Engineer: The target is a bacterial DUF7508 domain-containing protein, possibly just one domain of it: MAVRLEKSWIDLNISNVAKVAGHLGVYELANKNGEIVYIGVADATSNFGLREKLERELQHPRFGACRFRVEINMAYRTRHTELLQVYLYDQNKLPVGNEDTNPKTLGRLRPGGSIGQS

The starting design is a minibinder of 94 residues: SLEKKLKKLAKKLDKKFKGMTFKEVEKVLKKEKLEISTYGELDEPPKKVKYEMVIEVGNRYISVLFNRKGKVFKVFAIEDNVKMYKKQLKKYGQ

Computed backbone of the complex, before any changes:
Amino acid sequence: MAVRLEKSWIDLNISNVAKVAGHLGVYELANKNGEIVYIGVADATSNFGLREKLERELQHPRFGACRFRVEINMAYRTRHTELLQVYLYDQNKLPVGNEDTNPKTLGRLRPGGSIGQS
Amino acid sequence: SLEKKLKKLAKKLDKKFKGMTFKEVEKVLKKEKLEISTYGELDEPPKKVKYEMVIEVGNRYISVLFNRKGKVFKVFAIEDNVKMYKKQLKKYGQ
Repeated sequence: MAVRLEKSWIDLNISNVAKVAGHLGVYELANKNGEIVYIGVADATSNFGLREKLERELQHPRFGACRFRVEINMAYRTRHTELLQVYLYDQNKLPVGNEDTNPKTLGRLRPGGSIGQS
Repeated sequence: SLEKKLKKLAKKLDKKFKGMTFKEVEKVLKKEKLEISTYGELDEPPKKVKYEMVIEVGNRYISVLFNRKGKVFKVFAIEDNVKMYKKQLKKYGQ
């Protein structure tokens, strides 16, 4: 099980965001140093999911965000929590953009897994 | 068009995968050089759906639904719109 999202970073720009699928899933934003600044989710409140979320991030880049990566995942709530839990475990803190998340709610969730991901 | 080819492929796989387990589907997908994007339980699963496997074709996707016995019962081309996908999932999985 690939608990960590280990896809290559993609430059956060209009052309690249337009290619993102309009589906449910999770995304991560990174600064120029490759540090994750935000772990986000595209849930059912939008029509175009990840593409819509990243369009908004592109318009108002936060915390030096200049790269992104995505995972299409229909179990997006579980996967989002898992990514936050892993980051908290690895770094002993949440990403700067996620500092308002209550760590207590993360500690109660069982990590979900997708079979065969690297 | 990519949309037409995607729907044609999904219809072909819907017939081919019916009643297959994950391992049987995985073996066929390897031969077809089709990539599995995700496989697992959904956050809010429809009644009939135990697992969903998502297959990536270009920047589009095909859903493979498994019942509680771990057998495929439906394959469909996922719409590039969240609300339409949710309708598809409800239609097939209720």

How does it sit?

Analyst: The binder's Thr38, Leu42 and Glu52 lie against the target's Asn73 and Met74, while its loop residues Asp43 and Glu44 meet target Arg77. Binder Tyr61, Ile78, Val82 and Tyr85 gather around target His23 and Leu24, and binder Asp80 forms a salt bridge with target Arg51. These structures and all the outcomes are computed, not measured. Each variant is compared with the template, meaning the best design so far.

Engineer: Tell me whether serine in place of Thr38, with proline in place of Leu42, affects binding.

Analyst: It seems to: predicted binding improves greatly, and this becomes the template. On the binder's first strand, Ser38 still touches target Asn73, and both it and Ser37 gain hydrogen bonds to the target's Ile72 backbone. Pro42 stays against target Met74, whose backbone now pairs with binder Asp43, though binder Lys83 loses target Asn47. A smaller side chain and a stiffer loop may together let the chains align more closely.

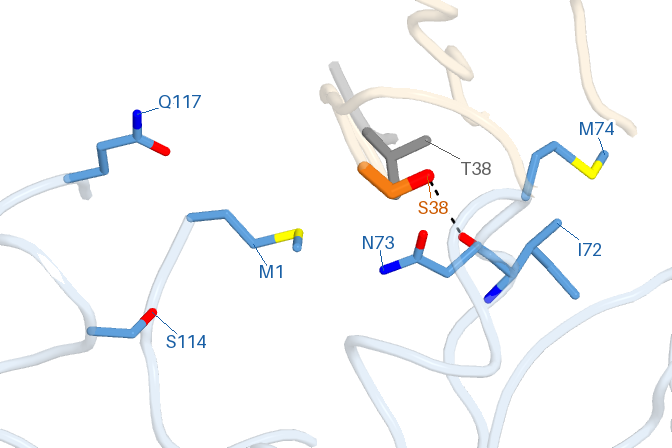
Serine (orange) in place of Thr38 (gray), with target residues including Ile72, Asn73 and Met74 in blue. Throughout, dashed lines are the polar contacts of just the one model drawn; the text counts only contacts that most of the models share.

Engineer: Describe what happens to affinity with lysine in place of Glu52, leucine in place of Val82 and glutamine in place of Tyr85.

Analyst: Predicted affinity falls sharply, with no reliable bound arrangement. In the template, Glu52 and Tyr85 touch target Met74, and Val82 nestles against target His23, Leu24 and Asn47. Either patch could be disturbed.

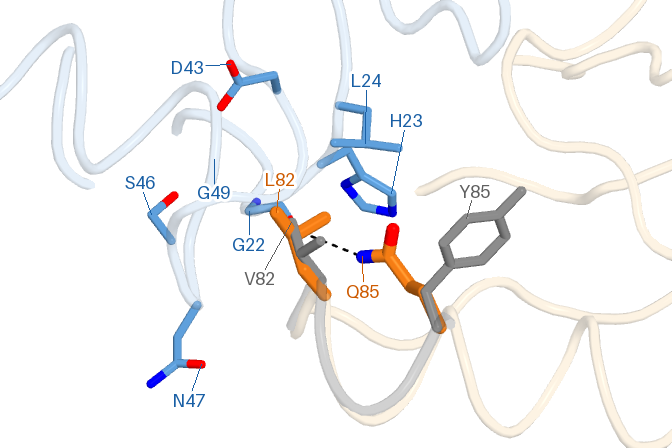
Leucine in place of Val82 and glutamine in place of Tyr85, with target His23, Leu24 and Asn47.

Engineer: So if I introduce valine in place of Ser37 and asparagine in place of Ile78, does binding go down?

Analyst: No, predicted binding holds steady, and the template stays. Val37 trades a hydrogen bond for nonpolar contact with target Ile72, while Asn78 only grazes target His23, where isoleucine rested. The gains and losses may cancel.

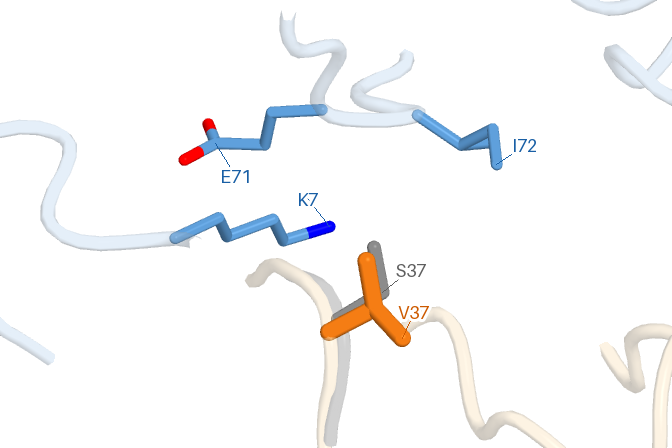
Valine in place of Ser37, with target Lys7, Glu71 and Ile72.

Engineer: With asparagine in place of Asp80 and glycine in place of Val82, would the complex be more or less stable?

Analyst: Much less stable in the prediction, which cannot place the binder with confidence. Asparagine lacks the charge that pairs with target Arg51, and glycine has no side chain to cover target His23 and Leu24. Either loss could matter.

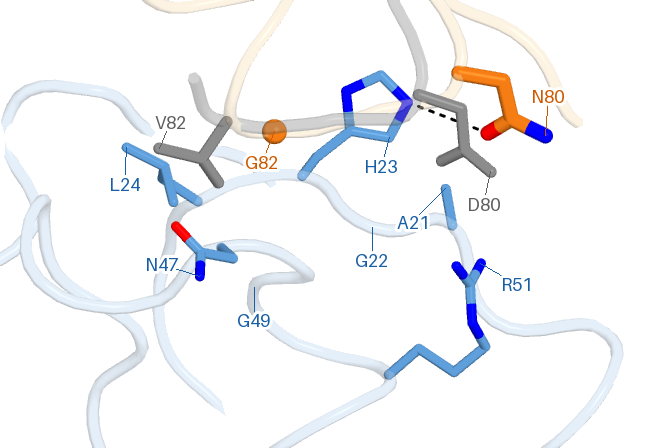
Asparagine in place of Asp80 and glycine in place of Val82, with target His23, Leu24 and Arg51.

Engineer: How would binding shift with phenylalanine in place of Glu44, arginine in place of Glu52 and glutamine in place of Glu56?

Analyst: It would likely weaken greatly, and no dependable complex is predicted. Glu44's salt bridge to target Arg77 is no longer possible, and a positive charge at binder position 52, beside target Met74, may also be unwelcome.

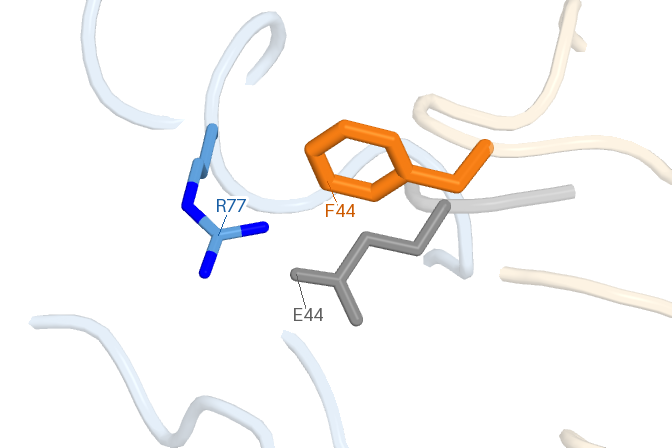
Phenylalanine in place of Glu44, with target Arg77.

Engineer: Tell me whether methionine in place of Ser38, with glutamate in place of both Ile78 and Asp80, affects binding.

Analyst: It seems to: modelled binding weakens greatly. Neither glutamate holds the target, so their positions lose target His23, Gly22 and Arg51. Met38 touches target Met1 and Asn73, but the strand's hydrogen bonds to target Ile72 disappear. Keeping the charge at position 80 does not preserve its salt bridge here.

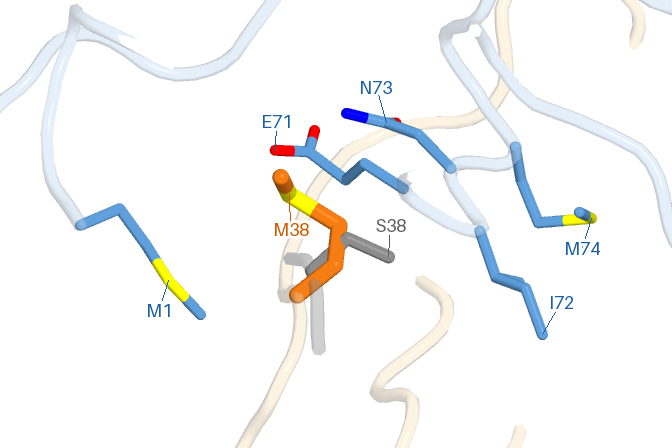
Methionine in place of Ser38, with target Met1, Ile72 and Asn73.

Engineer: Describe the effect of glutamine in place of Glu41, proline in place of Asp43 and methionine in place of Glu56.

Analyst: Predicted affinity holds steady, so the template stays. Positions 41 and 56 contribute little contact before or after. Pro43 rests on target Met74 and Tyr76, while Asp43's hydrogen bonds and the loop's salt bridges to target Arg77 vanish. Proline's packing and rigidity may compensate.

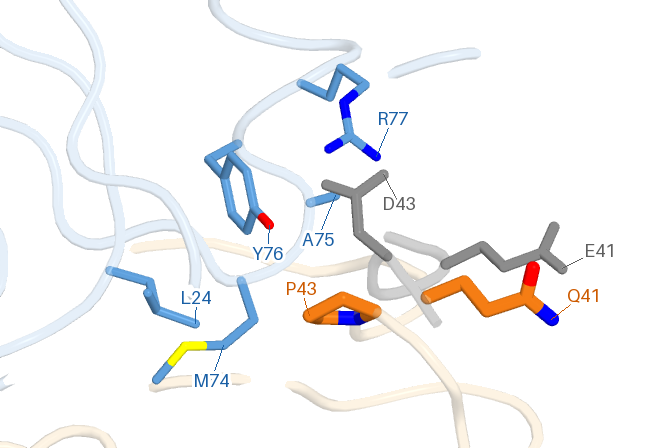
Proline in place of Asp43 and glutamine in place of Glu41, with target Met74, Tyr76 and Arg77.

Engineer: So if I introduce isoleucine in place of Asp43 and arginine in place of Val82, does binding go down?

Analyst: Yes, predicted binding drops steeply, leaving the binder's placement uncertain. Since proline is tolerated at 43, I lean toward the long, charged arginine fitting poorly against target His23 and Leu24, but the changes aren't separated.

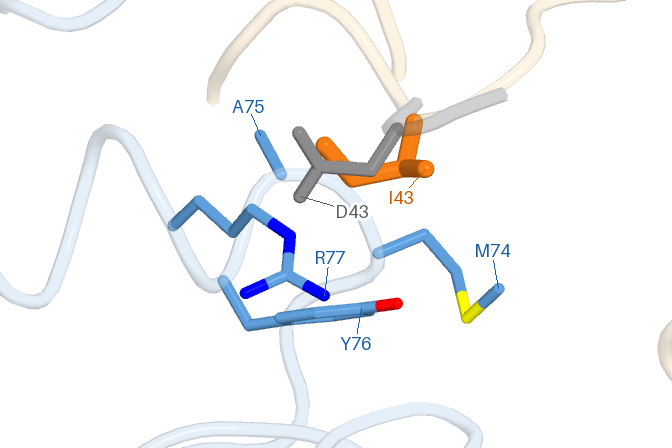
Isoleucine in place of Asp43, with target Met74, Tyr76 and Arg77.

Engineer: With lysine in place of Ser38, glutamate in place of Asp43 and aspartate in place of Glu79, is the complex more or less stable?

Analyst: Far less stable, as modelled, with no convincing fit. Longer side chains at 38 and 43 may upset close hydrogen bonding to the target's backbone at Ile72, Tyr76 and Arg77. Glu79 holds target His23 through its own backbone, so its side chain may matter less.

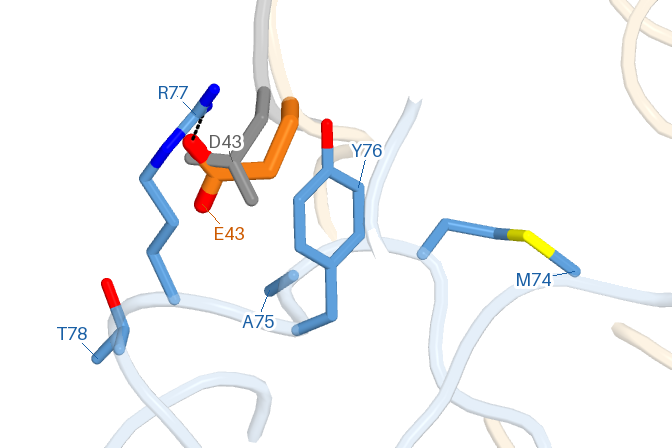
Glutamate in place of Asp43, with target Tyr76, Arg77 and Thr78.

Engineer: How would binding shift with valine in place of Ser38 and aspartate in place of Glu79?

Analyst: It is expected to weaken greatly. Asp79 keeps the backbone bond to target His23. Val38 touches target Glu71 and Asn73, but neither it nor binder Ser37 bonds to target Ile72. That suggests serine's small size and hydroxyl suit this spot.

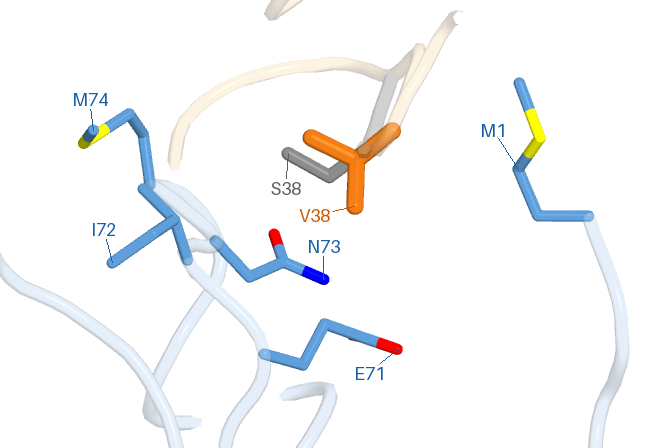
Valine in place of Ser38, with target Glu71, Ile72 and Asn73.

Engineer: Tell me whether methionine in place of Val54, glutamine in place of Tyr61 and tyrosine in place of Asp80 affect binding.

Analyst: They seem to: predicted binding weakens severely, and no trustworthy arrangement emerges. In the template, Val54 touches target Met74, Tyr61 spans target Ala21, His23 and Ile72, and Asp80 pairs with target Arg51. Any of these could account for it.

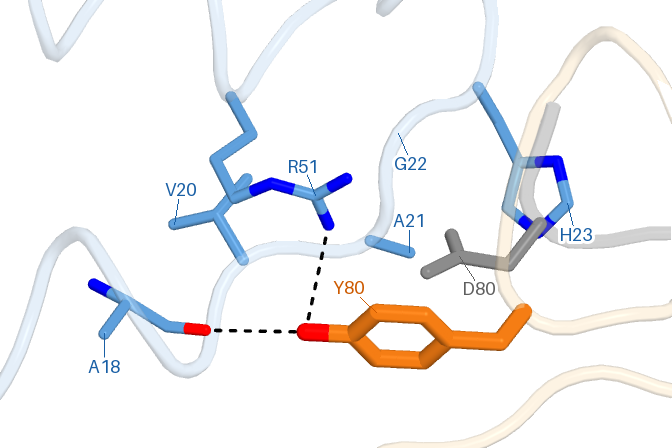
Tyrosine in place of Asp80, with target Gly22, His23 and Arg51.

Engineer: Describe the effect of leucine in place of Pro42, asparagine in place of Asp80 and isoleucine in place of Tyr85.

Analyst: Predicted affinity falls a long way, without a reliable structure to inspect. Pro42 and Tyr85 both cover target Met74 in the template, so altered packing there may compound the missing charge opposite target Arg51.

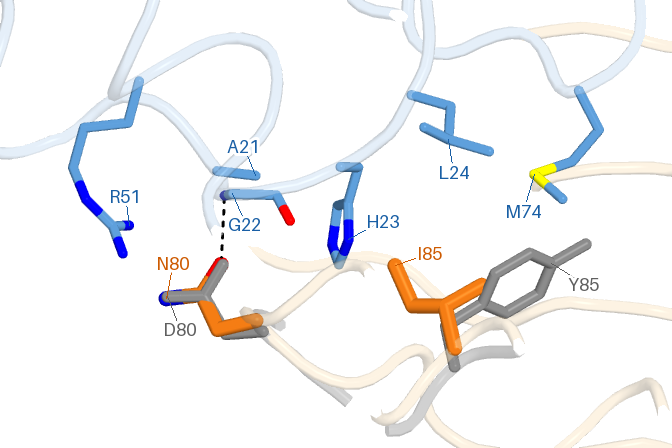
Asparagine in place of Asp80 and isoleucine in place of Tyr85, with target Leu24, Arg51 and Met74.

Engineer: So if I introduce just leucine in place of Pro42 and asparagine in place of Asp80, does binding go down?

Analyst: Yes, computed binding drops heavily, and the fit is uncertain even with binder Tyr85 intact. The starting design docks with Leu42, so losing Asp80's salt bridge to target Arg51 seems the likelier cause.

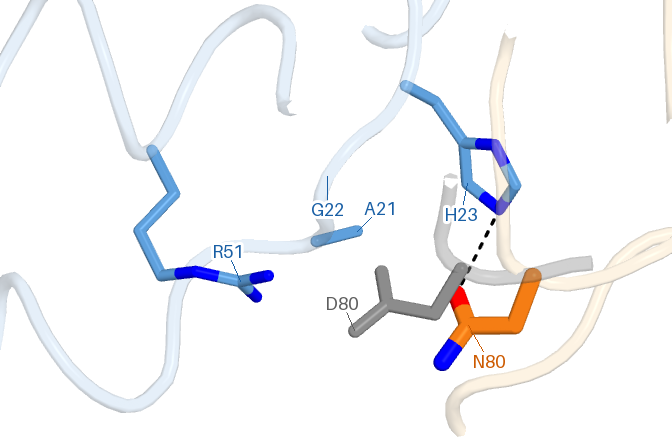
Asparagine in place of Asp80, with target Gly22 and Arg51.

Engineer: With glutamine in place of both Glu44 and Glu56, would the complex be more or less stable?

Analyst: Less stable, by prediction. Position 56 brushes target Lys7 either way, but neutral Gln44 loses the salt bridge to target Arg77, and binder Asp43 loses contacts with target Ala75 and Tyr76. The charge may help seat this version of the loop.

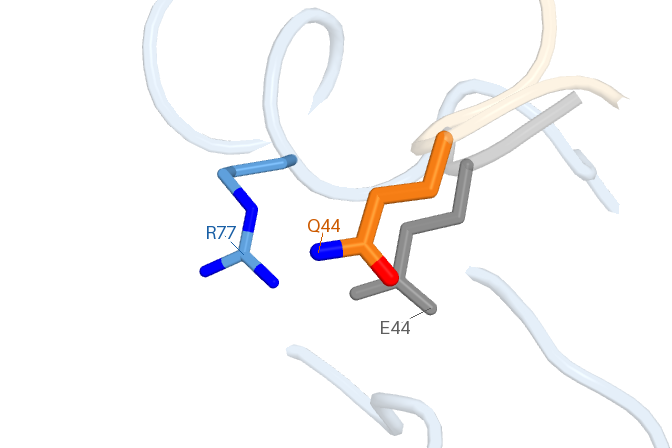
Glutamine in place of Glu44, with target Arg77.

Engineer: How would binding shift with glutamate in place of Ser37 and methionine in place of Ile78?

Analyst: It is predicted to strengthen greatly, and both changes join the template. Glu37 keeps the hydrogen bond to target Ile72 and reaches target Lys7 for a salt bridge, while Met78 maintains packing against target His23. Binder Lys86 gains a bond to target Ala44, though binder Tyr85 leaves target Leu24. The new charge pair plausibly helps, but methionine may contribute too.

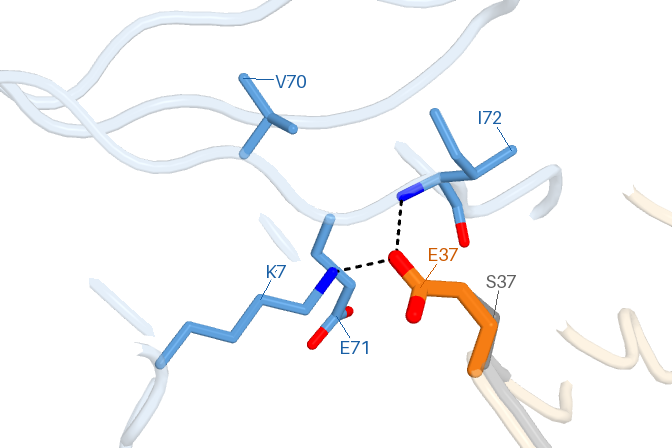
Glutamate in place of Ser37, with target Lys7, Glu71 and Ile72.

Engineer: Tell me whether alanine in place of Lys27, serine in place of Gly40 and histidine in place of Tyr51 affect binding.

Analyst: They don't appear to in the prediction, so the template stays. Positions 27 and 51 make no lasting contact. Ser40 adds a hydrogen bond to target Asn73, perhaps offset by binder Lys86 letting go of target Ala44.

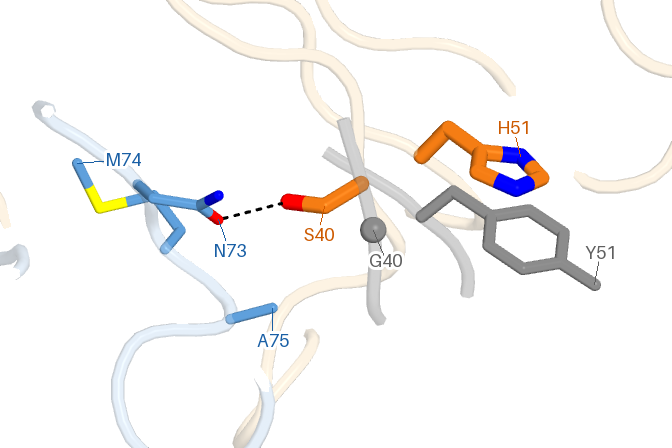
Serine in place of Gly40 and histidine in place of Tyr51, with target Asn73, Met74 and Ala75.

Engineer: Describe the effect of serine in place of Gly40, asparagine in place of Glu52 and leucine in place of Lys86.

Analyst: Predicted affinity rises, and all three enter the template. Ser40 again bonds to target Asn73, and Asn52 stays against target Met74. Leu86 gives up lysine's hydrogen bond and only skims target Leu24 and Ala44, while binder Lys83 regains target Asn47. Ser40 brings no net gain in the previous variant, so neutral side chains beside these nonpolar residues may be helping.

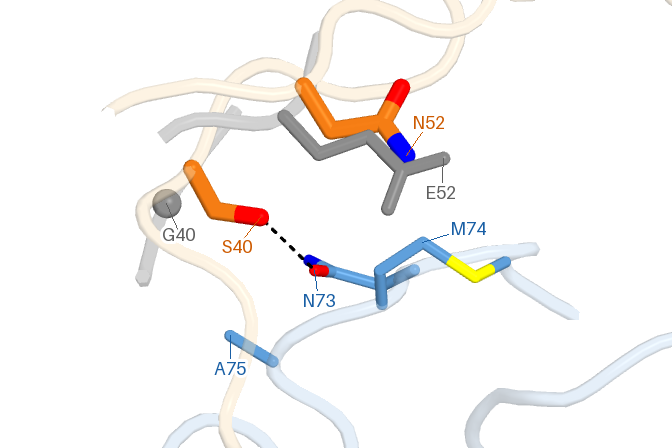
Serine in place of Gly40 and asparagine in place of Glu52, with target Asn73, Met74 and Ala75.

Engineer: So if I introduce tryptophan in place of Asp43 and glutamine in place of Val82, does binding go down?

Analyst: Yes, predicted binding drops sharply. Trp43 keeps the backbone pairing with target Met74 but loses the hydrogen bonds to target Tyr76, Arg77 and Thr78. Gln82 swaps a bond to target Asn47 for one to Ser46, and binder Asp80 loses its bond to target Gly22. The extra bulk may displace both regions.

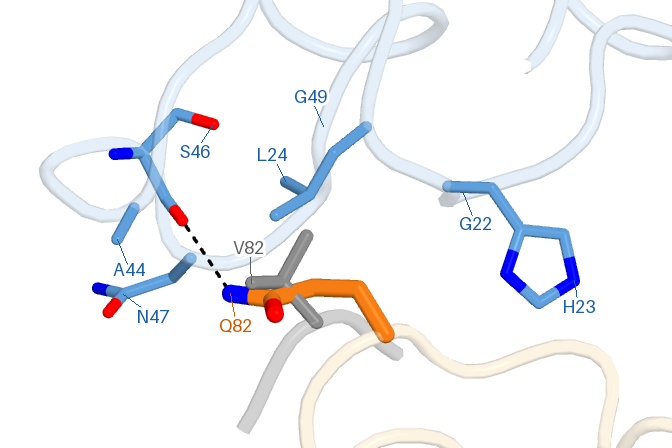
Glutamine in place of Val82, with target Gly22, Ser46 and Asn47.

Engineer: Which design comes out best overall?

Analyst: The one carrying Glu37, Ser38, Ser40, Pro42, Asn52, Met78 and Leu86. Its interface is confidently modelled, and it is predicted to bind far better than the start: SLEKKLKKLAKKLDKKFKGMTFKEVEKVLKKEKLEIESYSEPDEPPKKVKYNMVIEVGNRYISVLFNRKGKVFKVFAMEDNVKMYLKQLKKYGQ

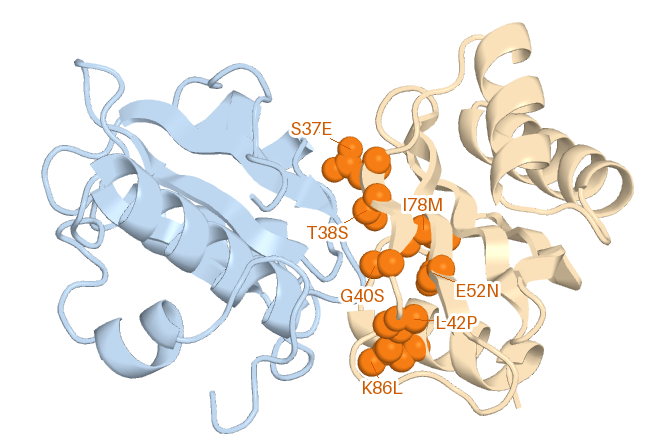
The final complex, with the target pale blue, the binder pale orange and side chains that differ from the start as orange spheres.

Engineer: What does this target want from a binder?

Analyst: Along the target's Ile72 to Met74, the predictions favor a closely fitting, hydrogen-bonding strand: glutamate at binder position 37 to reach target Lys7, small serines at 38 and 40, then proline at 42. Opposite target Arg77 they favor acidic residues at 43 and 44, although proline at 43 is tolerated.

At the other patch they favor binder Asp80 facing target Arg51, compact nonpolar Val82 against target His23 and Leu24, and methionine at 78. Binder Tyr61 and Tyr85 supply aromatic packing, and neutral residues suit 52 and 86.

Predicted binding suffers in variants that enlarge Ser38, replace Asp80 or Val82, remove the charge at 44 or put a positive one at 52. Every variant combines changes, so each preference for a single position remains an inference.